# Tuning a minibinder against a DUF4275 family protein

The starting design is a helical minibinder of 66 residues. It rests its first, second and fourth helices on a loop-rich patch of its target, a DUF4275 family protein from Gammaproteobacteria.

Target sequence: MEYEIGPGEVTRIFSEAETKEIDAAWVKAYCKDKQGANIKAFRWHIFSFEKYPAVDGEEANNLYLSKNEPEYIILPNDGECAIETNQLPTECTLMDYLVFPKNMAWTMAFTHEAGWLGPYFAKHKRYEQLNRDNTLELERRMKKQKEIELAKSKGWM

Starting binder: SPYSLQEVKRIAYVFELIRNGEASEEKVEAFNELLRKYGLTVEDMEPYKNYKEVFRAVREILRRQQ

On the binder's first helix, Lys9 hydrogen-bonds to the target's backbone and Tyr13 lies across target His112, Glu113 and Trp116. The second helix also meets Trp116. The fourth covers target Thr93 and Met95 and forms salt bridges with target Glu4 and Asp78.

All structures and binding outcomes here are computed, not measured. Each design adds swaps to the incumbent, the best binder so far.

## 1. Tyr13Lys/Arg63Gln

What is the net effect of Tyr13Lys/Arg63Gln on binding? A predicted loss, so the starting design stays.

The binder's Tyr13 covers the target's His112–Trp116 loop and hydrogen-bonds to its Glu113, while binder Arg63 pairs with target Glu4. The swaps remove an aromatic ring and that pairing's positive charge. No reliable pose emerges, and either could be responsible.

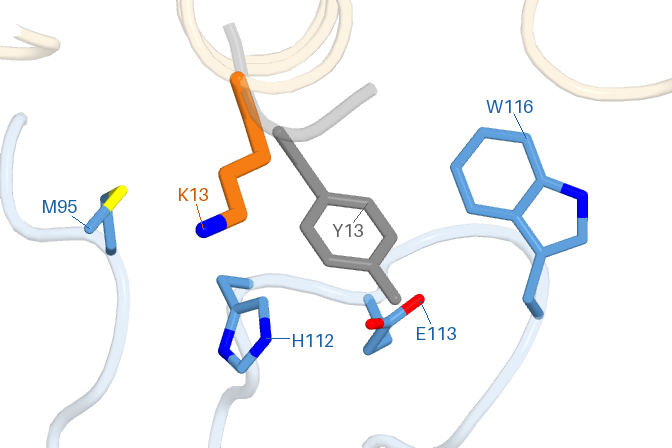
Tyr13Lys, with the old side chain in gray, the new one in orange, and target Met95, His112, Glu113 and Trp116 in blue. These views use one predicted model apiece and draw its polar contacts as dashes; only those that persist from model to model count as bonds in the text.

## 2. Lys9Phe/Ala30Phe

Is Lys9Phe/Ala30Phe a gain or a loss? Seemingly a loss in modelled binding, and both swaps are dropped.

The binder's Lys9 bonds to the backbone of target Cys92 and Leu94 and leans on Met95, while binder Ala30 touches target Trp116. Phenylalanine cannot make lysine's side-chain bonds and needs far more room than alanine. Crowding is plausible, but the placement is too uncertain to tell.

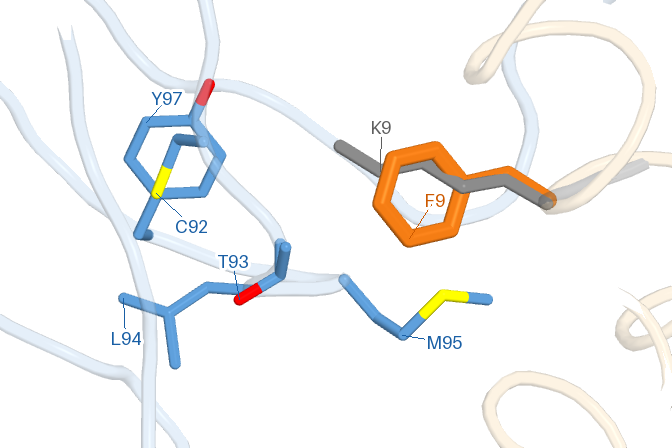
Lys9Phe, laid onto the earlier design's pose, beside target Cys92, Thr93, Leu94, Met95 and Tyr97.

## 3. Tyr51Met

Would Tyr51Met strengthen the binder's grip? Yes, the predicted grip is much stronger, and this design becomes the incumbent.

On the binder's fourth helix, Tyr51 rests against target Met95. Methionine keeps that contact and also reaches target His112. Its slim, flexible, nonpolar chain probably settles between the two more easily than a rigid ring.

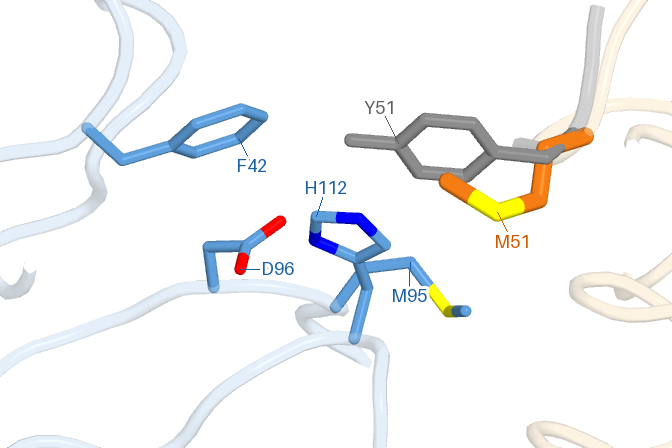
Tyr51Met among target Phe42, Met95, Asp96 and His112.

## 4. Arg10Gln

Does Arg10Gln lose affinity? No, it gains predicted affinity, and Gln10 joins Met51 in the incumbent.

Like arginine, glutamine at this first-helix position bonds to the backbone of target Ala114 and lies against Trp116. Packing against Ala114 passes to binder Gln6, while binder Ala30 eases away from Trp116. A shorter, neutral side chain evidently suffices, though the contacts do not clearly explain the gain.

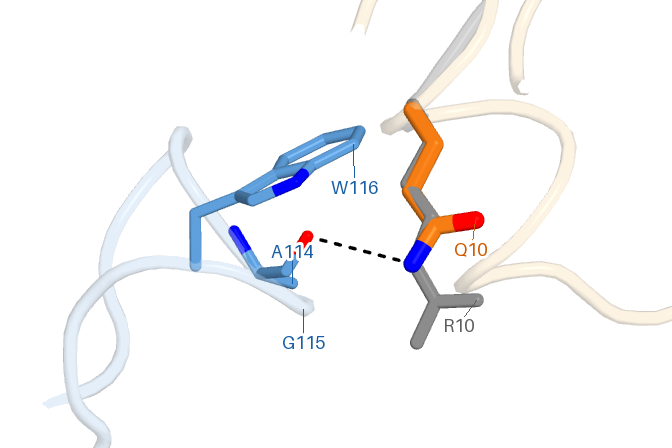
Arg10Gln beside target Ala114, Gly115 and Trp116.

## 5. Lys27Glu/Phe55Tyr

What does Lys27Glu/Phe55Tyr do to binding overall? It brings a large predicted loss, and neither swap is kept.

Binder position 27 still touches target Trp116. Tyr55 retains phenylalanine's packing on target Thr93 and Met95 and adds a bond to the Thr93 backbone. Elsewhere, binder Lys9 shifts its bonding and Arg59 loses its salt bridge to target Glu4. A negative charge near this acidic site may be costly, as may a hydroxyl in a packed spot, but the two cannot be separated here.

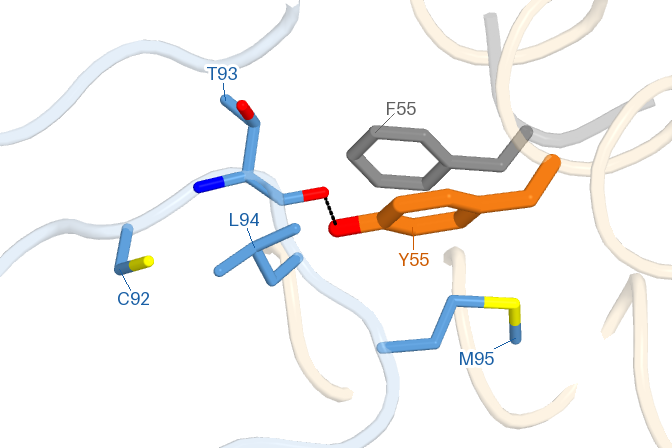
Phe55Tyr against target Cys92, Thr93, Leu94 and Met95.

## 6. Gln65Arg

Is Gln65Arg a gain or a loss? Seemingly neither: the prediction is a wash, and Gln65 stays.

Neither side chain makes lasting contact with the target from the end of the binder's fourth helix, so the added charge has no obvious partner.

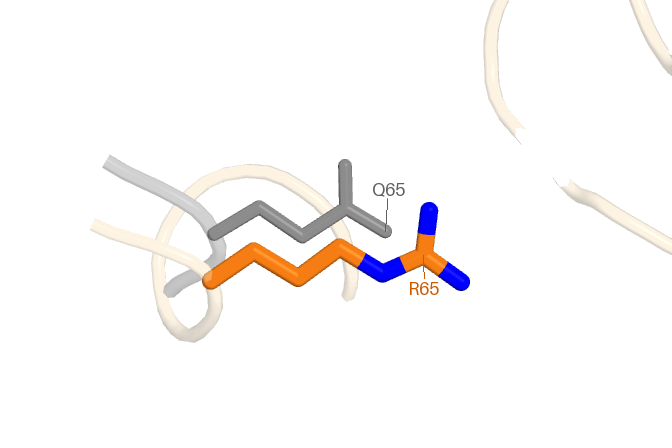
Gln65Arg, with no target residue near enough to draw.

## 7. Leu5Ala

Would Leu5Ala tighten the grip? No, it sharply weakens the predicted grip, so Leu5 remains.

Early in the binder's first helix, Leu5 packs against target Glu91, which alanine is too short to hold. Binder Lys9 switches backbone partners, and Gln10 loses its bond to target Ala114. Leucine may help seat the whole helix.

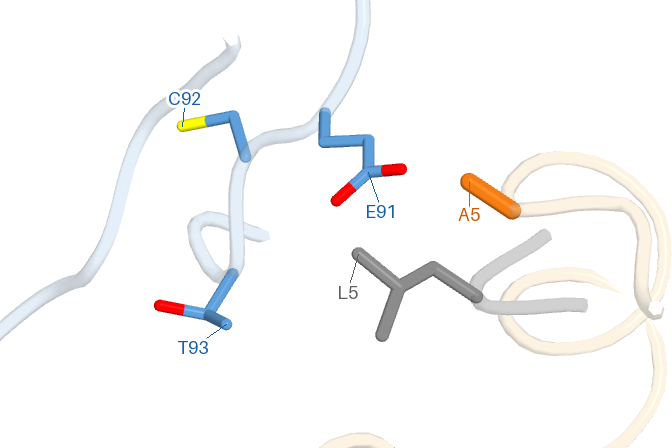
Leu5Ala near target Glu91, Cys92 and Thr93.

## 8. Tyr13Lys/Met51Leu

Does Tyr13Lys/Met51Leu lose affinity? Yes, predicted affinity falls steeply, and the incumbent stands.

The binder's Tyr13 and Met51 both contact target His112, and with both replaced, no dependable binding position appears. Lys13 also featured in the first design, which makes it a suspect, but branched leucine may fit poorly too.

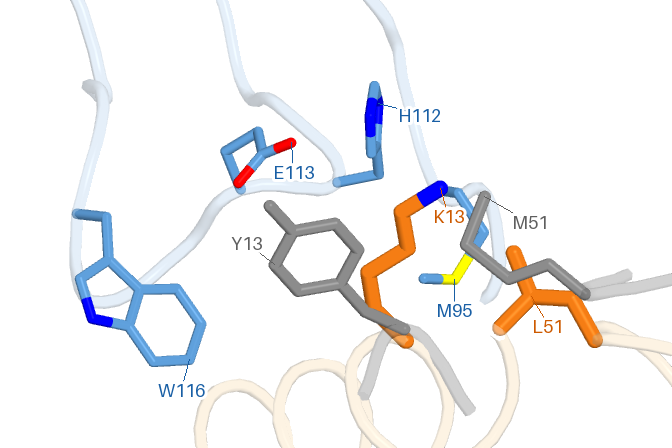
Tyr13Lys/Met51Leu with target Met95, His112, Glu113 and Trp116.

## 9. Leu5Thr

What is the net effect of Leu5Thr? A loss in predicted binding, so the swap is set aside.

Threonine replaces leucine's packing on target Glu91 with a hydrogen bond. Neighboring contacts shuffle, and binder Gln10 again loses its bond to target Ala114. A small polar side chain appears to be a poor substitute for nonpolar bulk here.

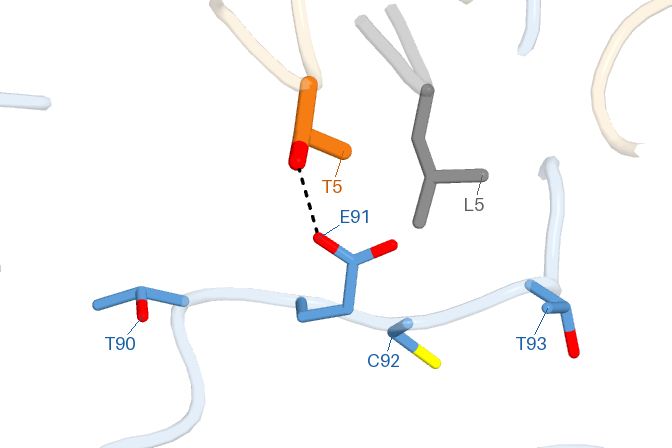
Leu5Thr beside target Thr90, Glu91, Cys92 and Thr93.

## 10. Ala30Val/Arg59Leu

Does Ala30Val/Arg59Leu count as a gain or a loss? Seemingly a gain in computed binding, and both swaps enter the incumbent.

On the binder's second helix, valine packs against target Trp116, which alanine only grazes. On the fourth, leucine trades arginine's salt bridge with target Glu4 for packing on Thr93. Binder Arg56 picks up target Glu80, and Lys9 moves its backbone bonds to target Met95 and Thr111. Better nonpolar contact is a plausible cause, though neither swap can be credited alone.

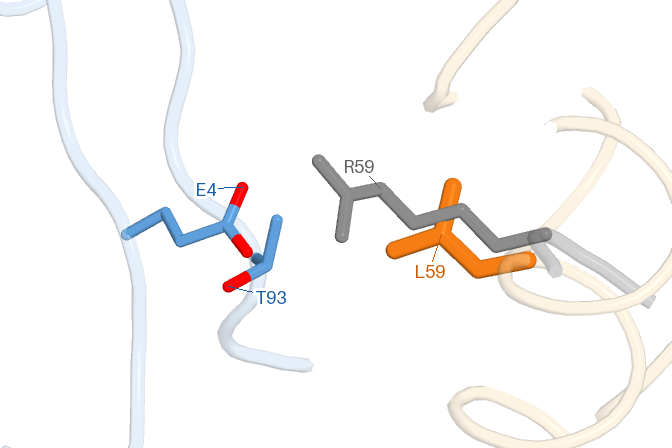
Arg59Leu with target Glu4 and Thr93.

## 11. Gln6Tyr

Would Gln6Tyr strengthen the grip? No, predicted binding stays roughly where it was, and Gln6 is retained.

From the binder's first helix, tyrosine keeps the contact with target Ala114 and adds a bond to the Gly115 backbone. Binder Leu5 and Gln10 gain some packing, but Arg56 loses target Glu80. These changes may cancel out.

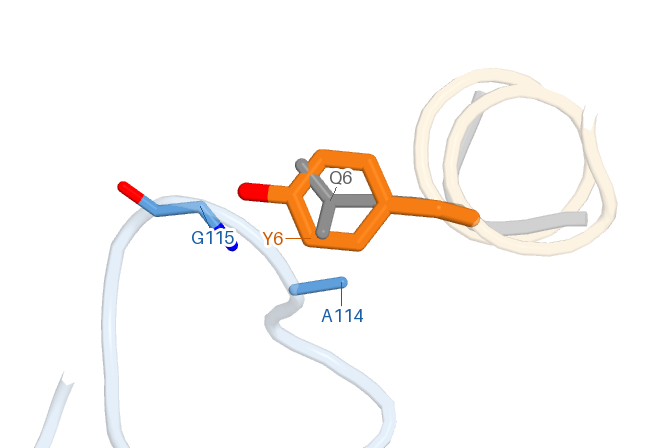
Gln6Tyr next to target Ala114 and Gly115.

## 12. Lys9Met

Does Lys9Met lose affinity? No, predicted affinity is about the same, and the incumbent keeps Lys9.

Methionine gives up lysine's bonds to the backbone of target Met95 and Thr111, but packs against Met95 and His112. A long, flexible chain may matter more here than a charge.

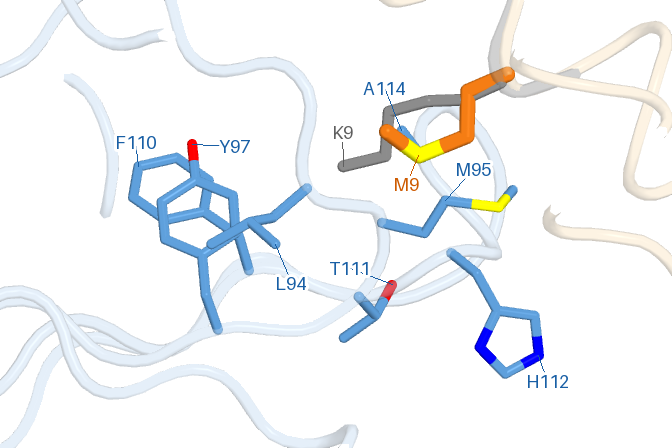
Lys9Met among target Leu94, Met95, Tyr97, Phe110, Thr111, His112 and Ala114.

## 13. Leu5Trp/Tyr13Leu

Where does Leu5Trp/Tyr13Leu leave binding overall? At a large predicted loss, so both swaps are discarded.

The binder's Trp5 spreads over target Glu91, Cys92 and Thr93. Leu13 touches the same residues as tyrosine but cannot hydrogen-bond to target Glu113. Binder Arg56 also loses target Glu80, and Leu59 leaves target Thr93. The missing tyrosine, the bulky tryptophan or both could be responsible.

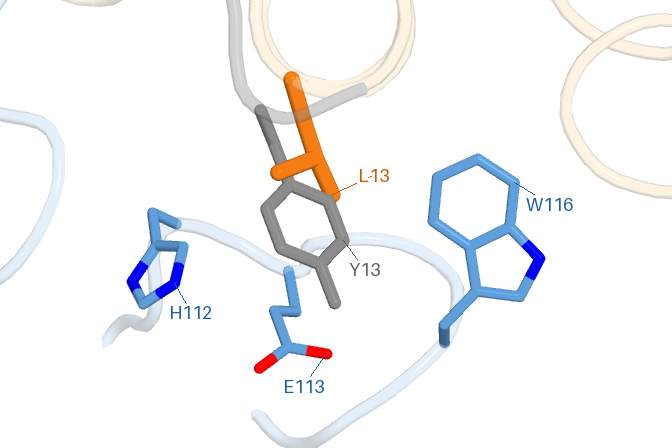
Tyr13Leu against target His112, Glu113 and Trp116.

## 14. Leu5Val/Arg56Gln

Is Leu5Val/Arg56Gln a gain or a loss? Seemingly a wash in the prediction, leaving the incumbent unchanged.

The binder's Val5 packs on target Thr93 instead of Glu91, and Phe55 gains contact with target Leu94. Gln56 gives up arginine's links to target Glu2 and Glu80. Those salt bridges may be dispensable, or the new packing may offset their loss.

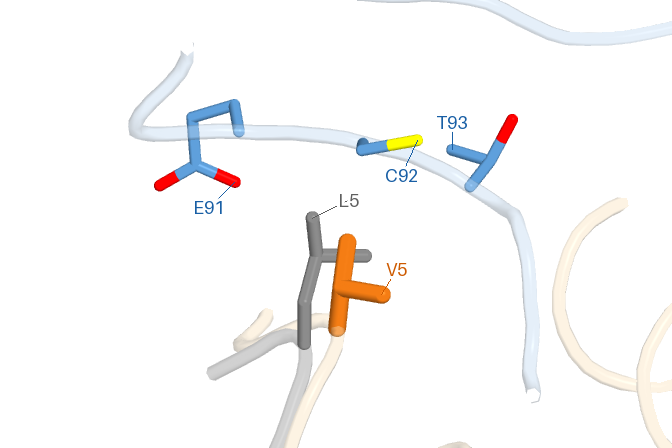
Leu5Val near target Glu91, Cys92 and Thr93.

## 15. Tyr13Arg/Lys27His

Would Tyr13Arg/Lys27His give a firmer grip? No, the predicted grip weakens, and neither swap is adopted.

The binder's Arg13 forms a salt bridge with target Glu113 but loses tyrosine's contact with Trp116. His27 touches Trp116 as lysine does. Binder Lys9 returns to its earlier backbone partners, and Arg56 loses target Glu80. A charge pair may not make up for the ring, although His27 could share the blame.

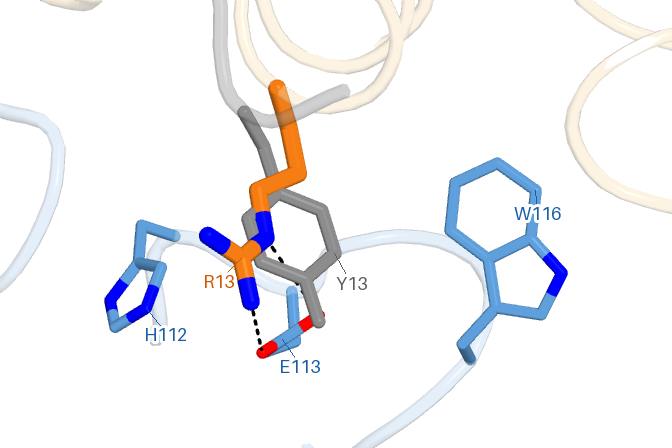
Tyr13Arg beside target His112, Glu113 and Trp116.

## 16. Lys9Pro

Does Lys9Pro lose affinity? Yes, predicted affinity drops, and Lys9 stays.

Proline only brushes the target's Met95, Thr111, His112 and Ala114. The binder shifts, with its N-terminal end meeting target Asn61, Leu65 and Thr90, while its salt bridges to target Glu80 disappear. Proline lacks the reach of lysine or methionine and probably distorts the first helix.

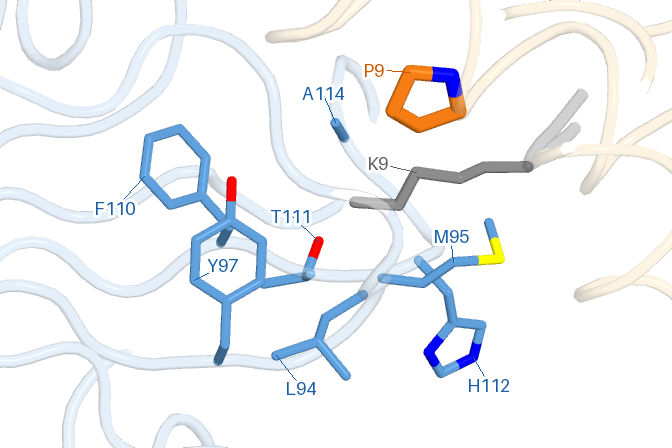
Lys9Pro among target Leu94, Met95, Tyr97, Phe110, Thr111, His112 and Ala114.

## 17. Met51Trp

What is the net effect of Met51Trp? A predicted loss, so Met51 is kept.

Tryptophan holds on to target Met95 and His112 and also reaches Phe42. However, binder Lys9 changes backbone partners and Lys52 loses target Glu80. As with tyrosine, a rigid ring seems to fit here less well than methionine, even when it touches more of the target.

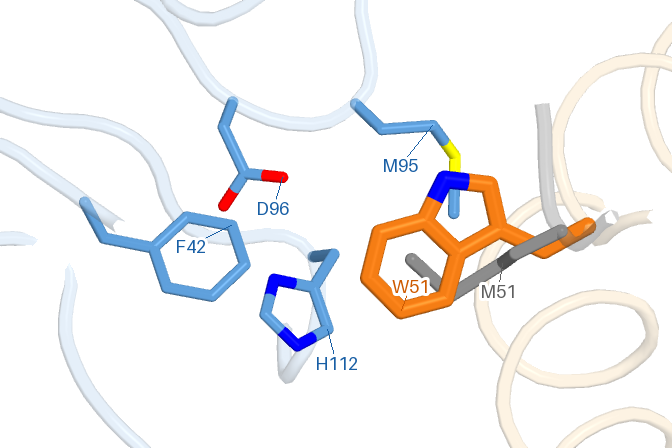
Met51Trp among target Phe42, Met95, Asp96 and His112.

## What this target wants

The best design overall is the tenth, carrying Arg10Gln/Ala30Val/Tyr51Met/Arg59Leu. Its interface is modelled with confidence, and its predicted binding is far stronger than the starting design's.

Final binder: SPYSLQEVKQIAYVFELIRNGEASEEKVEVFNELLRKYGLTVEDMEPYKNMKEVFRAVLEILRRQQ

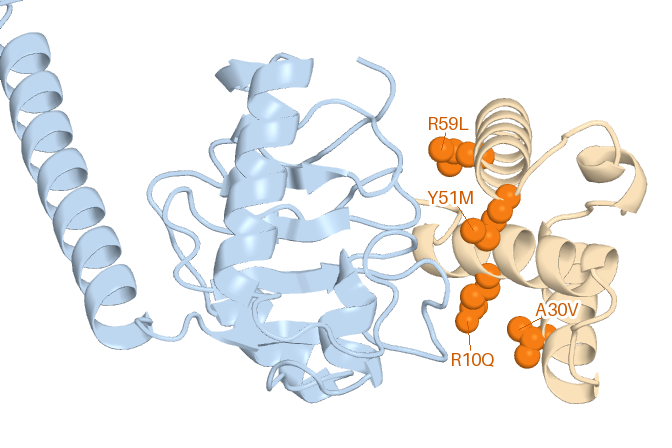
The final complex, with the target in pale blue, the binder in pale orange and the side chains that differ from the start as orange spheres.

The predictions favor close, mostly nonpolar packing around target Met95, His112 and Trp116. The clearest preference is for flexible methionine at binder position 51, over tyrosine or tryptophan. On the binder's first helix, they favor a mid-sized nonpolar residue at 5, a long lysine or methionine at 9, and glutamine over arginine at 10. Tyr13 looks worth keeping, since every design replacing it fares worse, though each also carries another swap.

The binder's Val30 and Leu59 are favored as a pair, covering target Trp116 and Thr93. Binder Val14, Lys27 and Phe55 add further packing. Its Lys52, Arg56 and Arg63 meet the target's acidic residues, though not every salt bridge appears necessary. Binder positions 6 and 65 tolerate the swaps tried.

The predictions argue against alanine or threonine at binder position 5, proline at 9, and the combinations Lys27Glu/Phe55Tyr and Lys9Phe/Ala30Phe. On this surface, they tend to reward a side chain that fits over one that simply adds a hydrogen bond or more bulk.